Engineer: The target is the YcgL domain-containing protein PputGB1_4120 from Pseudomonas putida: MKRICSIYKSPRKNEMYLYVLKADGLERVPEGLLPFFGTPMHAFDLVLSPERKLAREDITKVLENLDNQGYHLQMPPAEDEYIEHLPEELLRRNDPV

The starting antibody Fv, numbered sequentially along its heavy (H:) and light (L:) chains, is: VH: QVQLQESGPGLVKPSETLSLTCTVSGFPVNLYFLHWVRQAPGKGLEWLGVIKADGTTNYNTPFTSRLTISVDTSKNQFSLKLSSVTAADTAVYYCARSGNYALAHWGQGTLVTVSS VL: EIVLTQSPDFQSVTPKEKVTITCRASQSVGTNLHWYQQKPDQSPKLLIKHASTLESGIPSRFSGSGSGTDFTLTINSLEAEDAATYYCQQSYSSLWTFGQGTKLEIK

Computed backbone of the complex, before any changes:
Amino acid sequence: MKRICSIYKSPRKNEMYLYVLKADGLERVPEGLLPFFGTPMHAFDLVLSPERKLAREDITKVLENLDNQGYHLQMPPAEDEYIEHLPEELLRRNDPV
Amino acid sequence: QVQLQESGPGLVKPSETLSLTCTVSGFPVNLYFLHWVRQAPGKGLEWLGVIKADGTTNYNTPFTSRLTISVDTSKNQFSLKLSSVTAADTAVYYCARSGNYALAHWGQGTLVTVSS
Amino acid sequence: EIVLTQSPDFQSVTPKEKVTITCRASQSVGTNLHWYQQKPDQSPKLLIKHASTLESGIPSRFSGSGSGTDFTLTINSLEAEDAATYYCQQSYSSLWTFGQGTKLEIK
């Protein structure tokens, strides 16, 4: 099943991303998460499906989190392994929304 | 910190359109569900409708033909228009933001009187 | 439309006593039921979300229980500042509704 997902960057920590269903926005994000994440900065929208490959995240787990809790938080990689495994779709261009 | 503030005319003539604006701070208006709720003097709370993060709306059944809720992202505001008002529309109007489907953030409310 | 019926409509209560307010839904709302407090000339304030979860900053004397159609708000040791009108509200359906309210006064 396909889902329209909005992806936000954290102003507080590089390579920390927040995935939400576009229809919900931040409605289902815990209020306590936002002080930690900072004001979300929209990066881009993405269509997710079970066939989608993500460089550092399991697509099945992302879709489960989006369905069950309405968000998925992608933590930065360990410092030593940080840079080289972002998905190509996340590395291309960001469209403002 | 999250804040919502209603503004608009306090007096509206019958048959005209009631128009209110909610100015928000502490969050972008297009990322949350945003609601209008009203309360007639001495009465209970009445949910009017919501605009969702994707811009779609749900309106309470009696208002489907008269109510418009919209967002202006450039001003970080959302608004209410209620057409063809009567004295029955006299109420305190609240704007509110939900989170996880509960109304945790409310404006202070503004009284609108419909009178000739 | 899901109708929420509260009981009682009005109650006069002695400080320190336990107060129980009920909300009955015309059909199941699961746990998507929330409780609000409104003092005169103030905006409503969220107390309990999702039937039983206490909102941050709300005193622990408030608690909620129930699921489906029958819900209860409890104030275990009433304080004078708890004099207010209390509303239940469901967000299970796309058309959100409030109960009619329960007014508490202090003797």

Analyst: Every structure and effect on binding here is a computed prediction, presumably a reasonable guess, but not a measurement.

Engineer: The first step is H:Gly99 to Lys, in CDR-H3, where the glycine only grazes target Glu27. What happens?

Analyst: It scores slightly above the start and becomes the reference, the design that further replacements build on. The lysine hydrogen-bonds to the backbone of target Leu26 and Val29 and lies against Glu31. Its long, positive side chain probably reaches polar groups that glycine cannot.

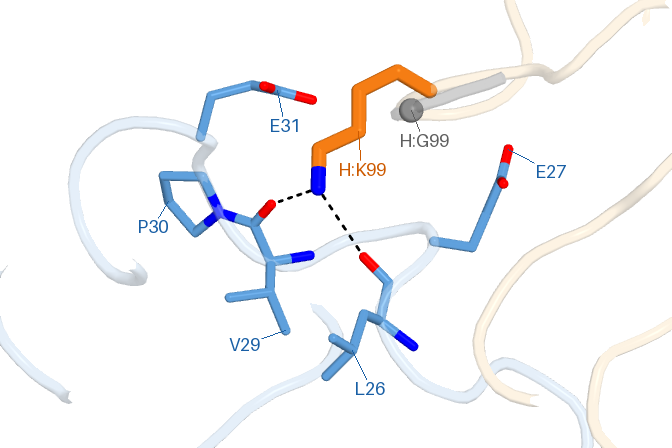
H:Gly99 to Lys near target Leu26, Val29 and Glu31, with the old side chain gray, the new one orange and the target blue. The close-ups each come from a single predicted structure, whose polar contacts are dashed; some don't hold up in repeat predictions, and the text doesn't count them.

Engineer: What about H:Lys99 to Thr with H:Tyr101 to Phe? The lysine has those contacts, while the tyrosine rests on target Glu27 and Arg28 and bonds to Glu27 through its backbone.

Analyst: The pair scores far below the reference. No reliable pose emerges, so the new contacts are unknown. Threonine may be too short to stand in for lysine, but the tyrosine hydroxyl disappears too.

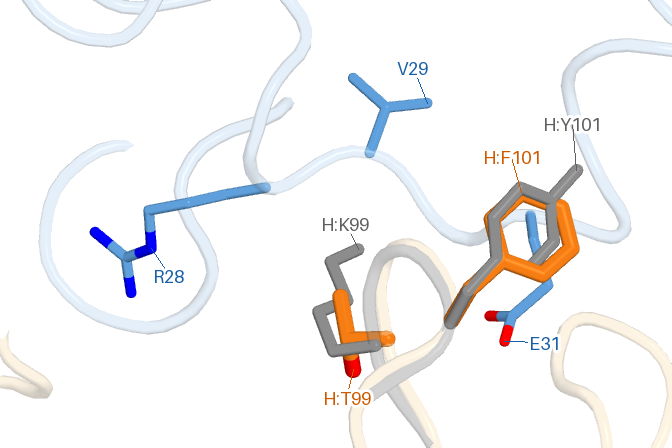
H:Lys99 to Thr and H:Tyr101 to Phe near target Arg28, Val29 and Glu31, with the old binder overlaid on the new pose.

Engineer: And H:Lys52 to Met with H:Ser98 to Asn? The CDR-H2 lysine brushes target Ala23, and the serine hydrogen-bonds to Glu27.

Analyst: The modelled interaction gets much weaker, and the antibody's placement becomes uncertain. Asparagine may not fit where the small serine makes its bond, though either replacement could be responsible.

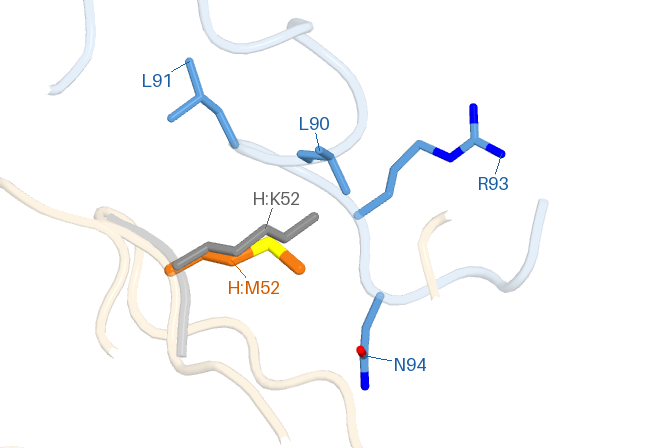
H:Lys52 to Met near target Leu90, Leu91 and Arg93, with the old binder overlaid on the new pose.

Engineer: Suppose we take H:Ser98 to Lys and H:Asn100 to His. Both original residues bond to target Glu27, the asparagine through its backbone.

Analyst: This also falls far below the reference, with no dependable pose. A lysine near a glutamate sounds attractive, but opposite charges help only if the side chain fits, and here it may not.

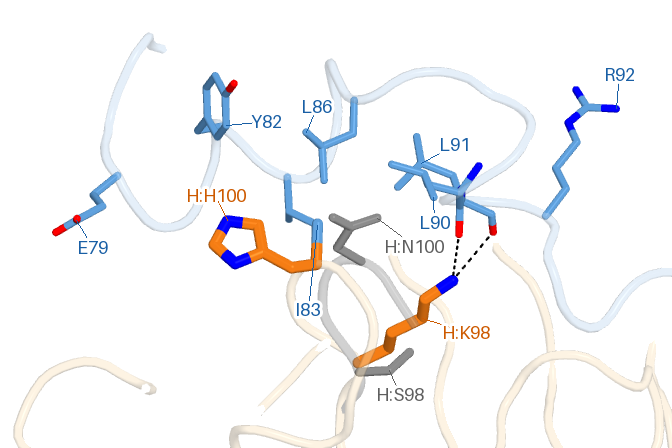
H:Ser98 to Lys and H:Asn100 to His near target Glu79, Tyr82 and Leu86, with the old binder superimposed.

Engineer: How do H:Leu31 to Tyr and H:Ala53 to Trp fare? The leucine sits against target Tyr8 and Leu26, and the two binder residues make backbone hydrogen bonds with Leu26 and Ala23, respectively.

Analyst: They score far below the reference, and the complex has no trustworthy arrangement. Large rings plausibly crowd places where the backbones must approach closely.

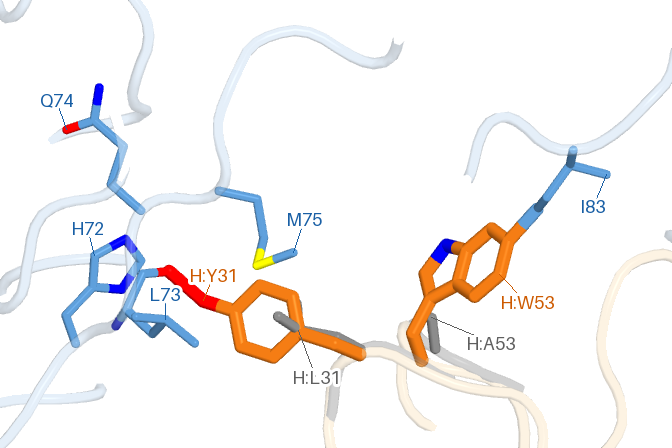
H:Leu31 to Tyr and H:Ala53 to Trp near target His72 through Met75, with the old binder superimposed.

Engineer: Next is H:Phe33 to Arg with H:Thr56 to Asn. The CDR-H1 phenylalanine leans on target Asp24 and Glu27, while the threonine has no lasting contact.

Analyst: The modelled interaction gets stronger, and both replacements enter the reference. H:Arg33 forms a salt bridge with Asp24 and still touches Glu27, while H:Asn56 stays unengaged. H:Asp54 also gains a backbone bond with target Lys22, and H:Tyr101 settles against Asp24. A positive charge between two acids is a likely explanation, although the arginine is not tested alone.

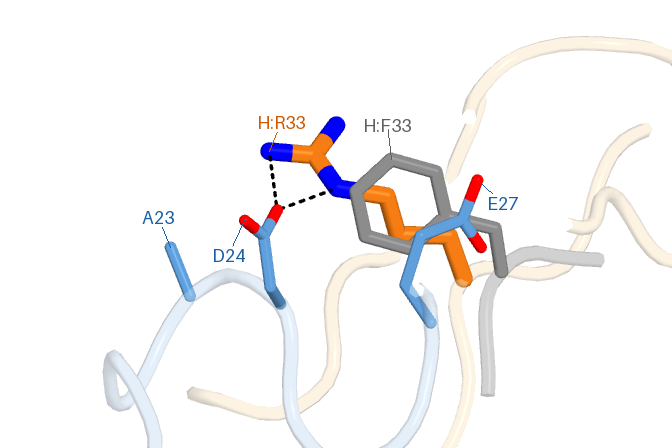
H:Phe33 to Arg beside target Ala23, Asp24 and Glu27.

Engineer: What follows from H:Lys99 to Phe with H:Tyr101 to Lys? The lysine holds target Leu26, Val29 and Glu31. The tyrosine now hydrogen-bonds to Asp24, besides contacting Glu27 and Arg28.

Analyst: The design scores far below the reference. H:Phe99 touches target Glu27 and Asp95 instead, and H:Lys101 keeps only the backbone bond to Glu27. Losing side-chain hydrogen bonds at both positions probably outweighs a new salt bridge from H:Arg33 to Glu27.

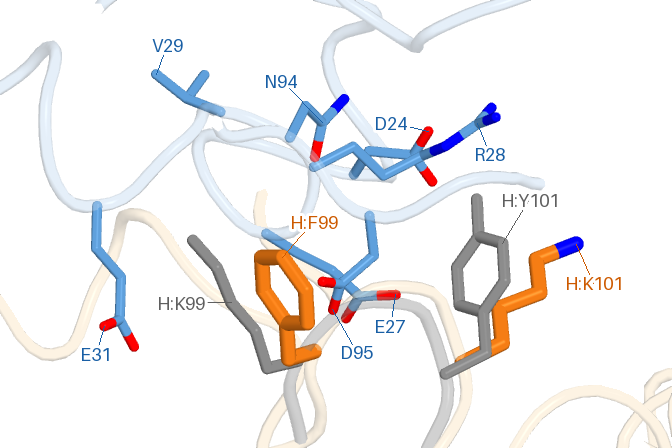
H:Lys99 to Phe and H:Tyr101 to Lys among target Asp24, Glu27, Glu31 and Asp95.

Engineer: What if H:Lys99 to Phe comes with L:His50 to Tyr instead? That histidine has no regular target partner.

Analyst: The modelled interaction gets weaker. H:Phe99 lies against target Glu27, Arg28 and Pro30, and L:Tyr50 finds no partner. The ring cannot donate the lysine's hydrogen bonds, and packing seems a poor substitute. Retaining H:Tyr101 may explain why this drop is smaller than the previous one.

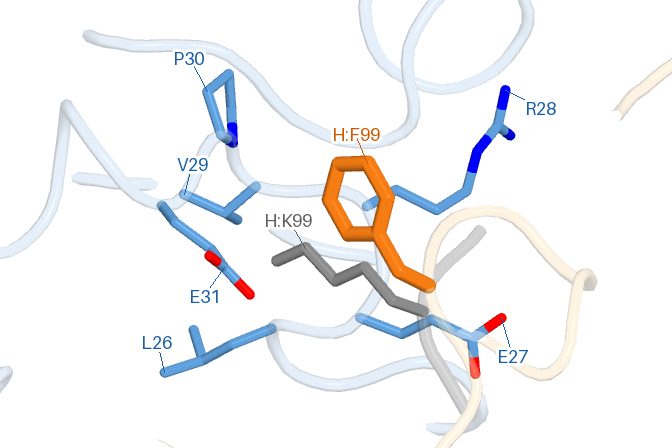
H:Lys99 to Phe along target Leu26 through Glu31.

Engineer: Consider H:Arg33 to Leu with H:Tyr101 to Phe. Both current side chains engage target Asp24, by a salt bridge and a hydrogen bond, respectively.

Analyst: That lands far below the reference. The leucine touches Asp24 and Glu27, and the phenylalanine keeps Glu27 and Arg28, but neither side chain can bond to Asp24. H:Lys99 also loses its bond to target Leu26. Putting nonpolar groups beside an acid in place of its polar partners is probably costly.

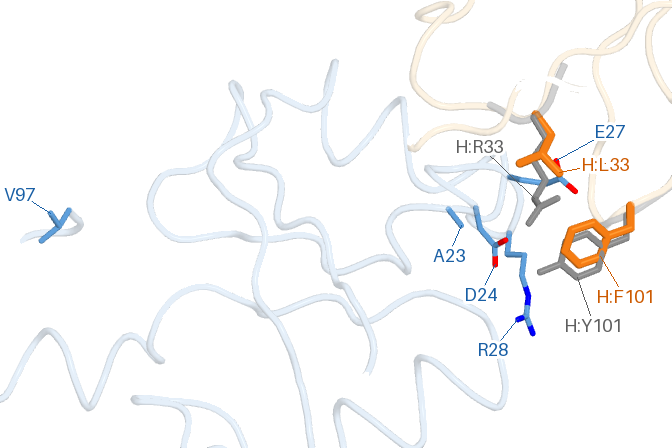
H:Arg33 to Leu and H:Tyr101 to Phe near target Asp24, Glu27 and Arg28.

Engineer: What does L:Thr31 to Leu do? This CDR-L1 threonine makes no consistent target contact.

Analyst: It scores about level with the reference and is not kept. The leucine makes no consistent contact either, and the small shifts in heavy-chain contacts appear to matter little.

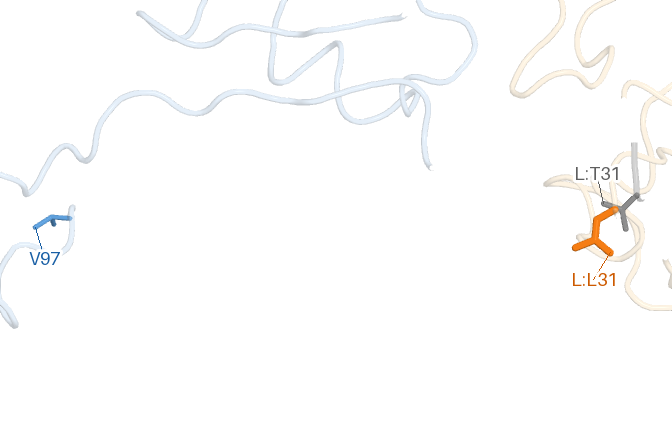
L:Thr31 to Leu with target Val97.

Engineer: How about H:Arg33 to His with L:Lys49 to His? The arginine pairs with target Asp24, and the framework lysine has no stable contact.

Analyst: The result is a weaker modelled interaction. H:His33 hydrogen-bonds to Asp24, but the salt bridge goes, as do the CDR-H2 backbone bonds to target Lys22 and Ala23. L:His49 remains unengaged. Shorter and mostly neutral, histidine may replace arginine only partly, though the light-chain change could contribute.

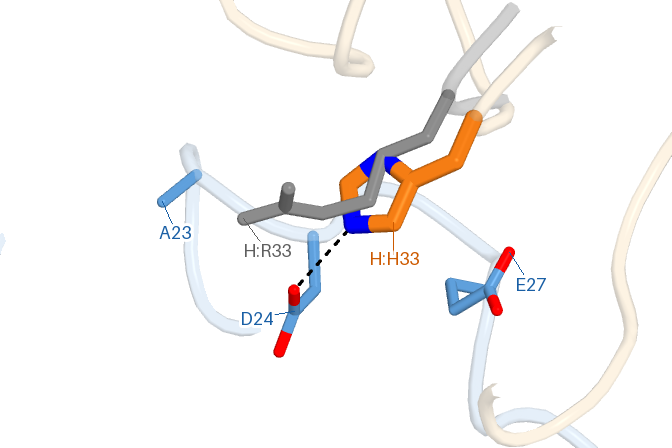
H:Arg33 to His beside target Ala23, Asp24 and Glu27.

Engineer: This step combines H:Ala53 to Gln and H:His105 to Tyr. The alanine shares a backbone bond with target Ala23, while the histidine has no persistent partner.

Analyst: It scores far below the reference, without a credible pose. Both designs that enlarge H:Ala53 fare this way, suggesting limited room, but each carries another replacement.

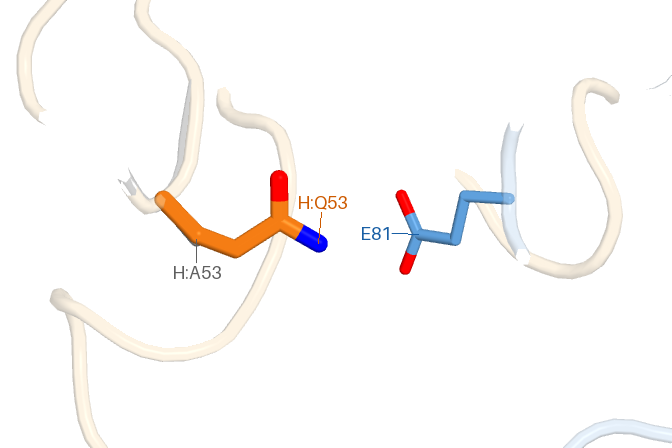
H:Ala53 to Gln near target Glu81, with the old binder overlaid on the new pose.

Engineer: And H:Lys99 to Asp with H:Asn100 to Lys? The lysine reaches target Leu26, Val29 and Glu31, and the asparagine's backbone bonds to Glu27.

Analyst: The modelled interaction becomes much weaker. H:Lys100 preserves the backbone bonds, but H:Asp99 loses the lysine's contacts and brings a negative charge close to Glu31. That loss and the repulsion are the likeliest causes.

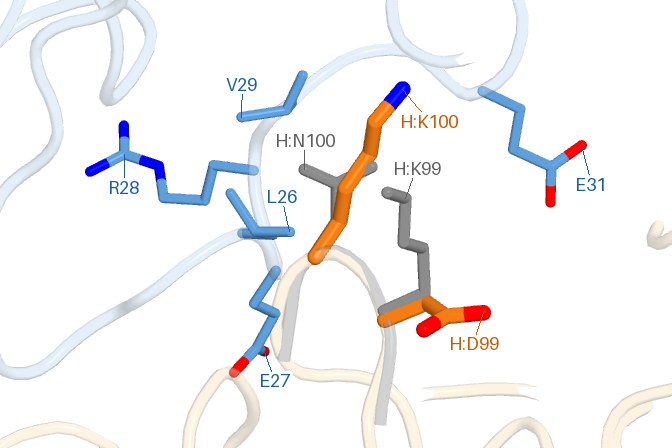
H:Lys99 to Asp and H:Asn100 to Lys near target Glu27, Val29 and Glu31.

Engineer: What happens with H:Ser98 to His alone, at the serine that hydrogen-bonds to target Glu27?

Analyst: It drops far below the reference, and the pose is unresolved. This time the effect belongs to one position. Together with the asparagine and lysine designs, it suggests that the site needs a small side chain.

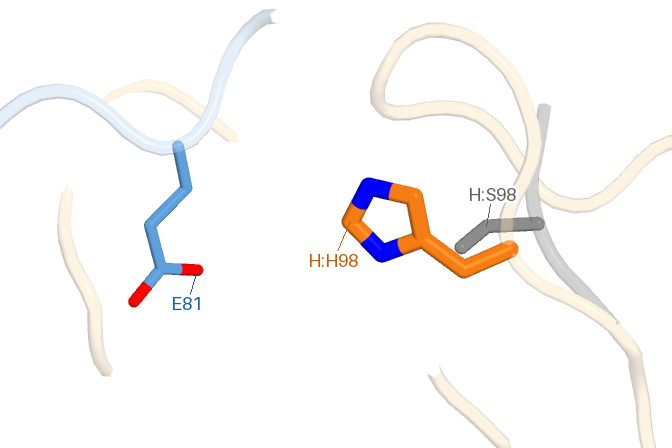
H:Ser98 to His near target Glu81, with the old binder superimposed.

Engineer: Take H:Ala104 to Lys, in CDR-H3, with L:Lys49 to Trp. Neither original residue keeps in contact with the target.

Analyst: The pair scores above the reference, and both are carried forward. H:Lys104 forms a salt bridge with target Glu31, plausibly adding attraction where alanine cannot reach. L:Trp49 has no regular target contact.

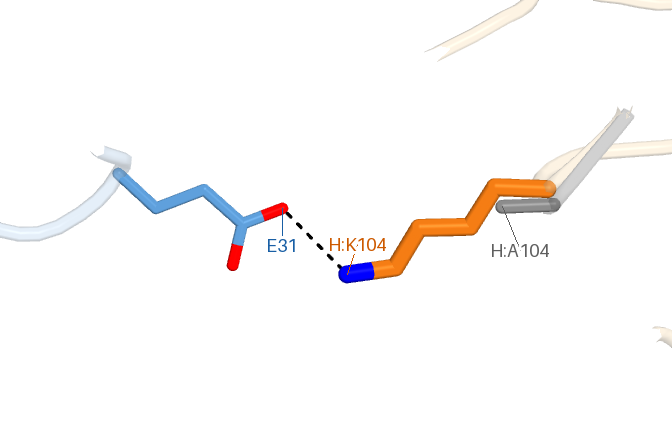
H:Ala104 to Lys with target Glu31.

Engineer: What does reversing just that noncontacting residue, L:Trp49 to Lys, show?

Analyst: The modelled interaction gets weaker, so the tryptophan stays. The restored lysine has no target partner, and H:His105 even gains a hydrogen bond to Glu31. The tryptophan therefore contributes in a way the contacts do not explain, perhaps by supporting nearby loops.

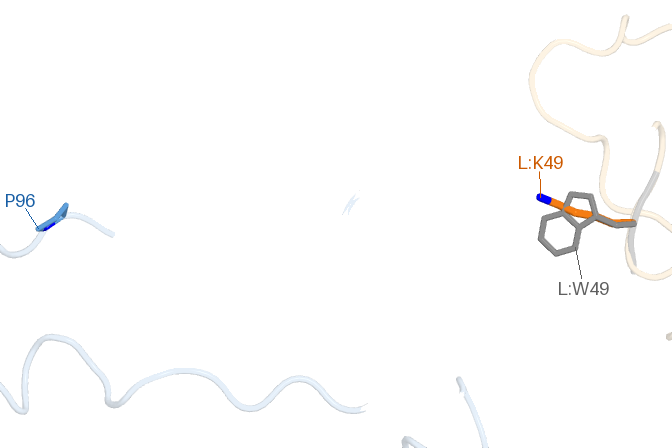
L:Trp49 to Lys with target Pro96.

Engineer: What about L:Gly30 to Arg with L:Ser94 to Asp? These sit in CDR-L1 and CDR-L3, with no lasting hold on the target.

Analyst: The modelled interaction is essentially unchanged, and the reference stands. Neither new charge finds a target partner, which may be why, though H:Lys99 adds a bond to the Glu27 backbone.

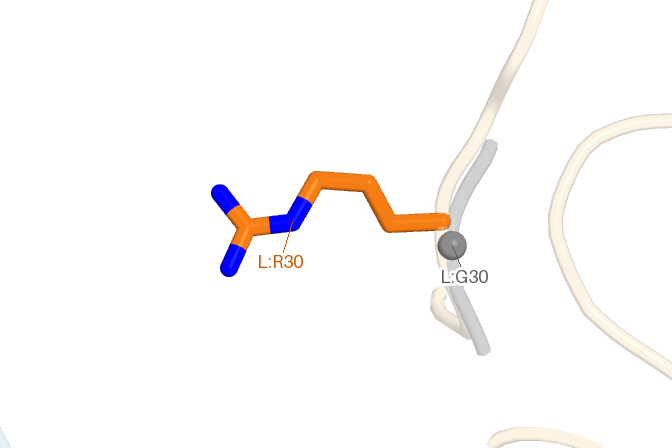
L:Gly30 to Arg, with no target residue near enough to draw.

Engineer: And L:Gly30 to Arg with L:Glu55 to Val? The CDR-L2 glutamate also lacks a stable target contact.

Analyst: This probably scores below the reference and is not adopted. Neither new residue engages the target. Heavy-chain contacts rearrange around Glu27, and H:Lys99 slips off Glu31, so any effect looks indirect.

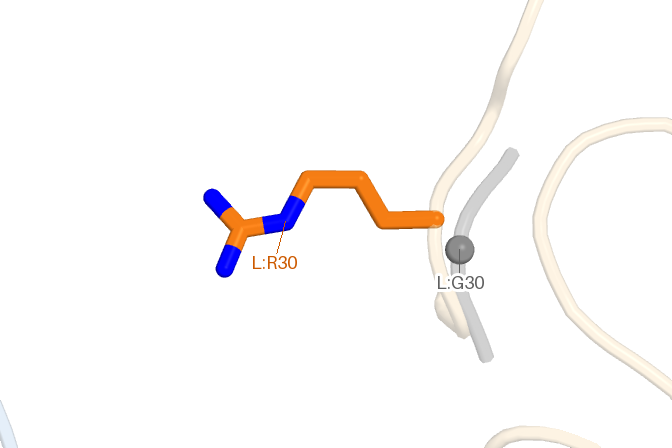
L:Gly30 to Arg, with no target residue within drawing range.

Engineer: How does L:Glu55 to Val fare with H:Pro28 to Ser? Like the glutamate, this CDR-H1 proline has no consistent target partner.

Analyst: The modelled interaction gets stronger, and both join the reference. Neither new residue makes a lasting target contact, so the contacts offer no explanation. Removing proline might let CDR-H1 settle differently, but the serine is never tested alone.

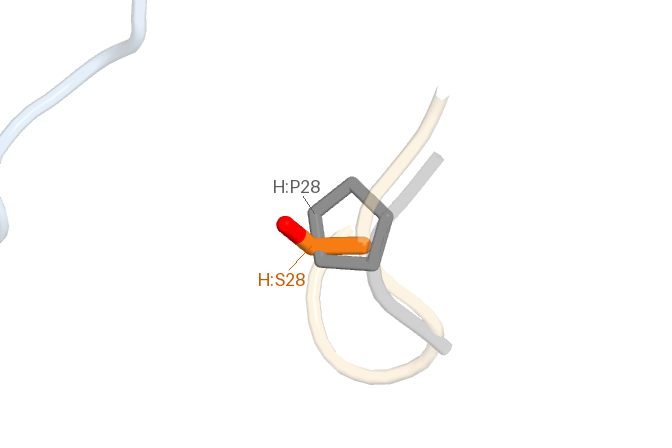
H:Pro28 to Ser, with no target residue close enough to show.

Engineer: Which design comes out best overall?

Analyst: The current reference, which scores far above the start and has a confidently predicted interface. It carries H:Pro28 to Ser, H:Phe33 to Arg, H:Thr56 to Asn, H:Gly99 to Lys, H:Ala104 to Lys, L:Lys49 to Trp and L:Glu55 to Val.

Its sequence is: VH: QVQLQESGPGLVKPSETLSLTCTVSGFSVNLYRLHWVRQAPGKGLEWLGVIKADGNTNYNTPFTSRLTISVDTSKNQFSLKLSSVTAADTAVYYCARSKNYALKHWGQGTLVTVSS VL: EIVLTQSPDFQSVTPKEKVTITCRASQSVGTNLHWYQQKPDQSPKLLIWHASTLVSGIPSRFSGSGSGTDFTLTINSLEAEDAATYYCQQSYSSLWTFGQGTKLEIK

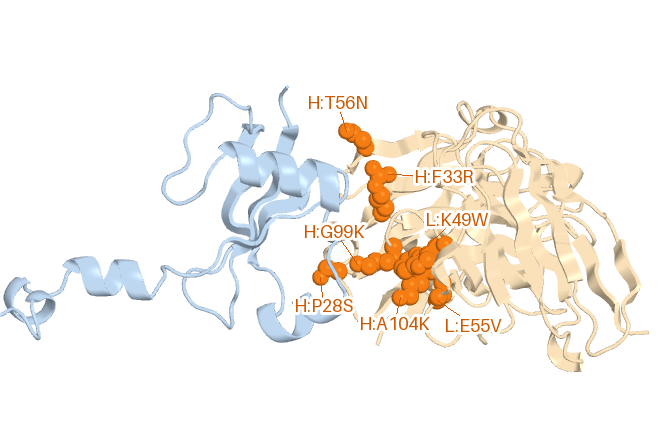
The whole final complex, with the target pale blue, the binder pale orange and side chains that differ from the start as orange spheres.

Engineer: So what does this target want from a binder?

Analyst: The predictions favor heavy-chain loops that meet the target stretch from Lys22 to Glu31 with well-placed positive charges and hydrogen-bond donors. H:Arg33 and the H:Tyr101 hydroxyl engage Asp24, the small H:Ser98 bonds to Glu27, and H:Lys104 pairs with Glu31. H:Lys99 lies against Glu31 while reaching the Val29 backbone.

They also favor a close backbone fit, with H:Leu31, H:Ala53, H:Asp54 and H:Asn100 bonding to target Leu26, Ala23, Lys22 and Glu27, respectively. H:Leu31 and H:Tyr32 provide hydrophobic cover for Leu26, and the leucine also meets Tyr8. L:Trp49 appears to help indirectly.

They argue against enlarging H:Ser98 and, less directly because those replacements come in pairs, against bulk at H:Leu31 or H:Ala53. With the same caution, they disfavor swapping H:Lys99 for a short, aromatic or acidic side chain, or taking away the polar partners of target Asp24.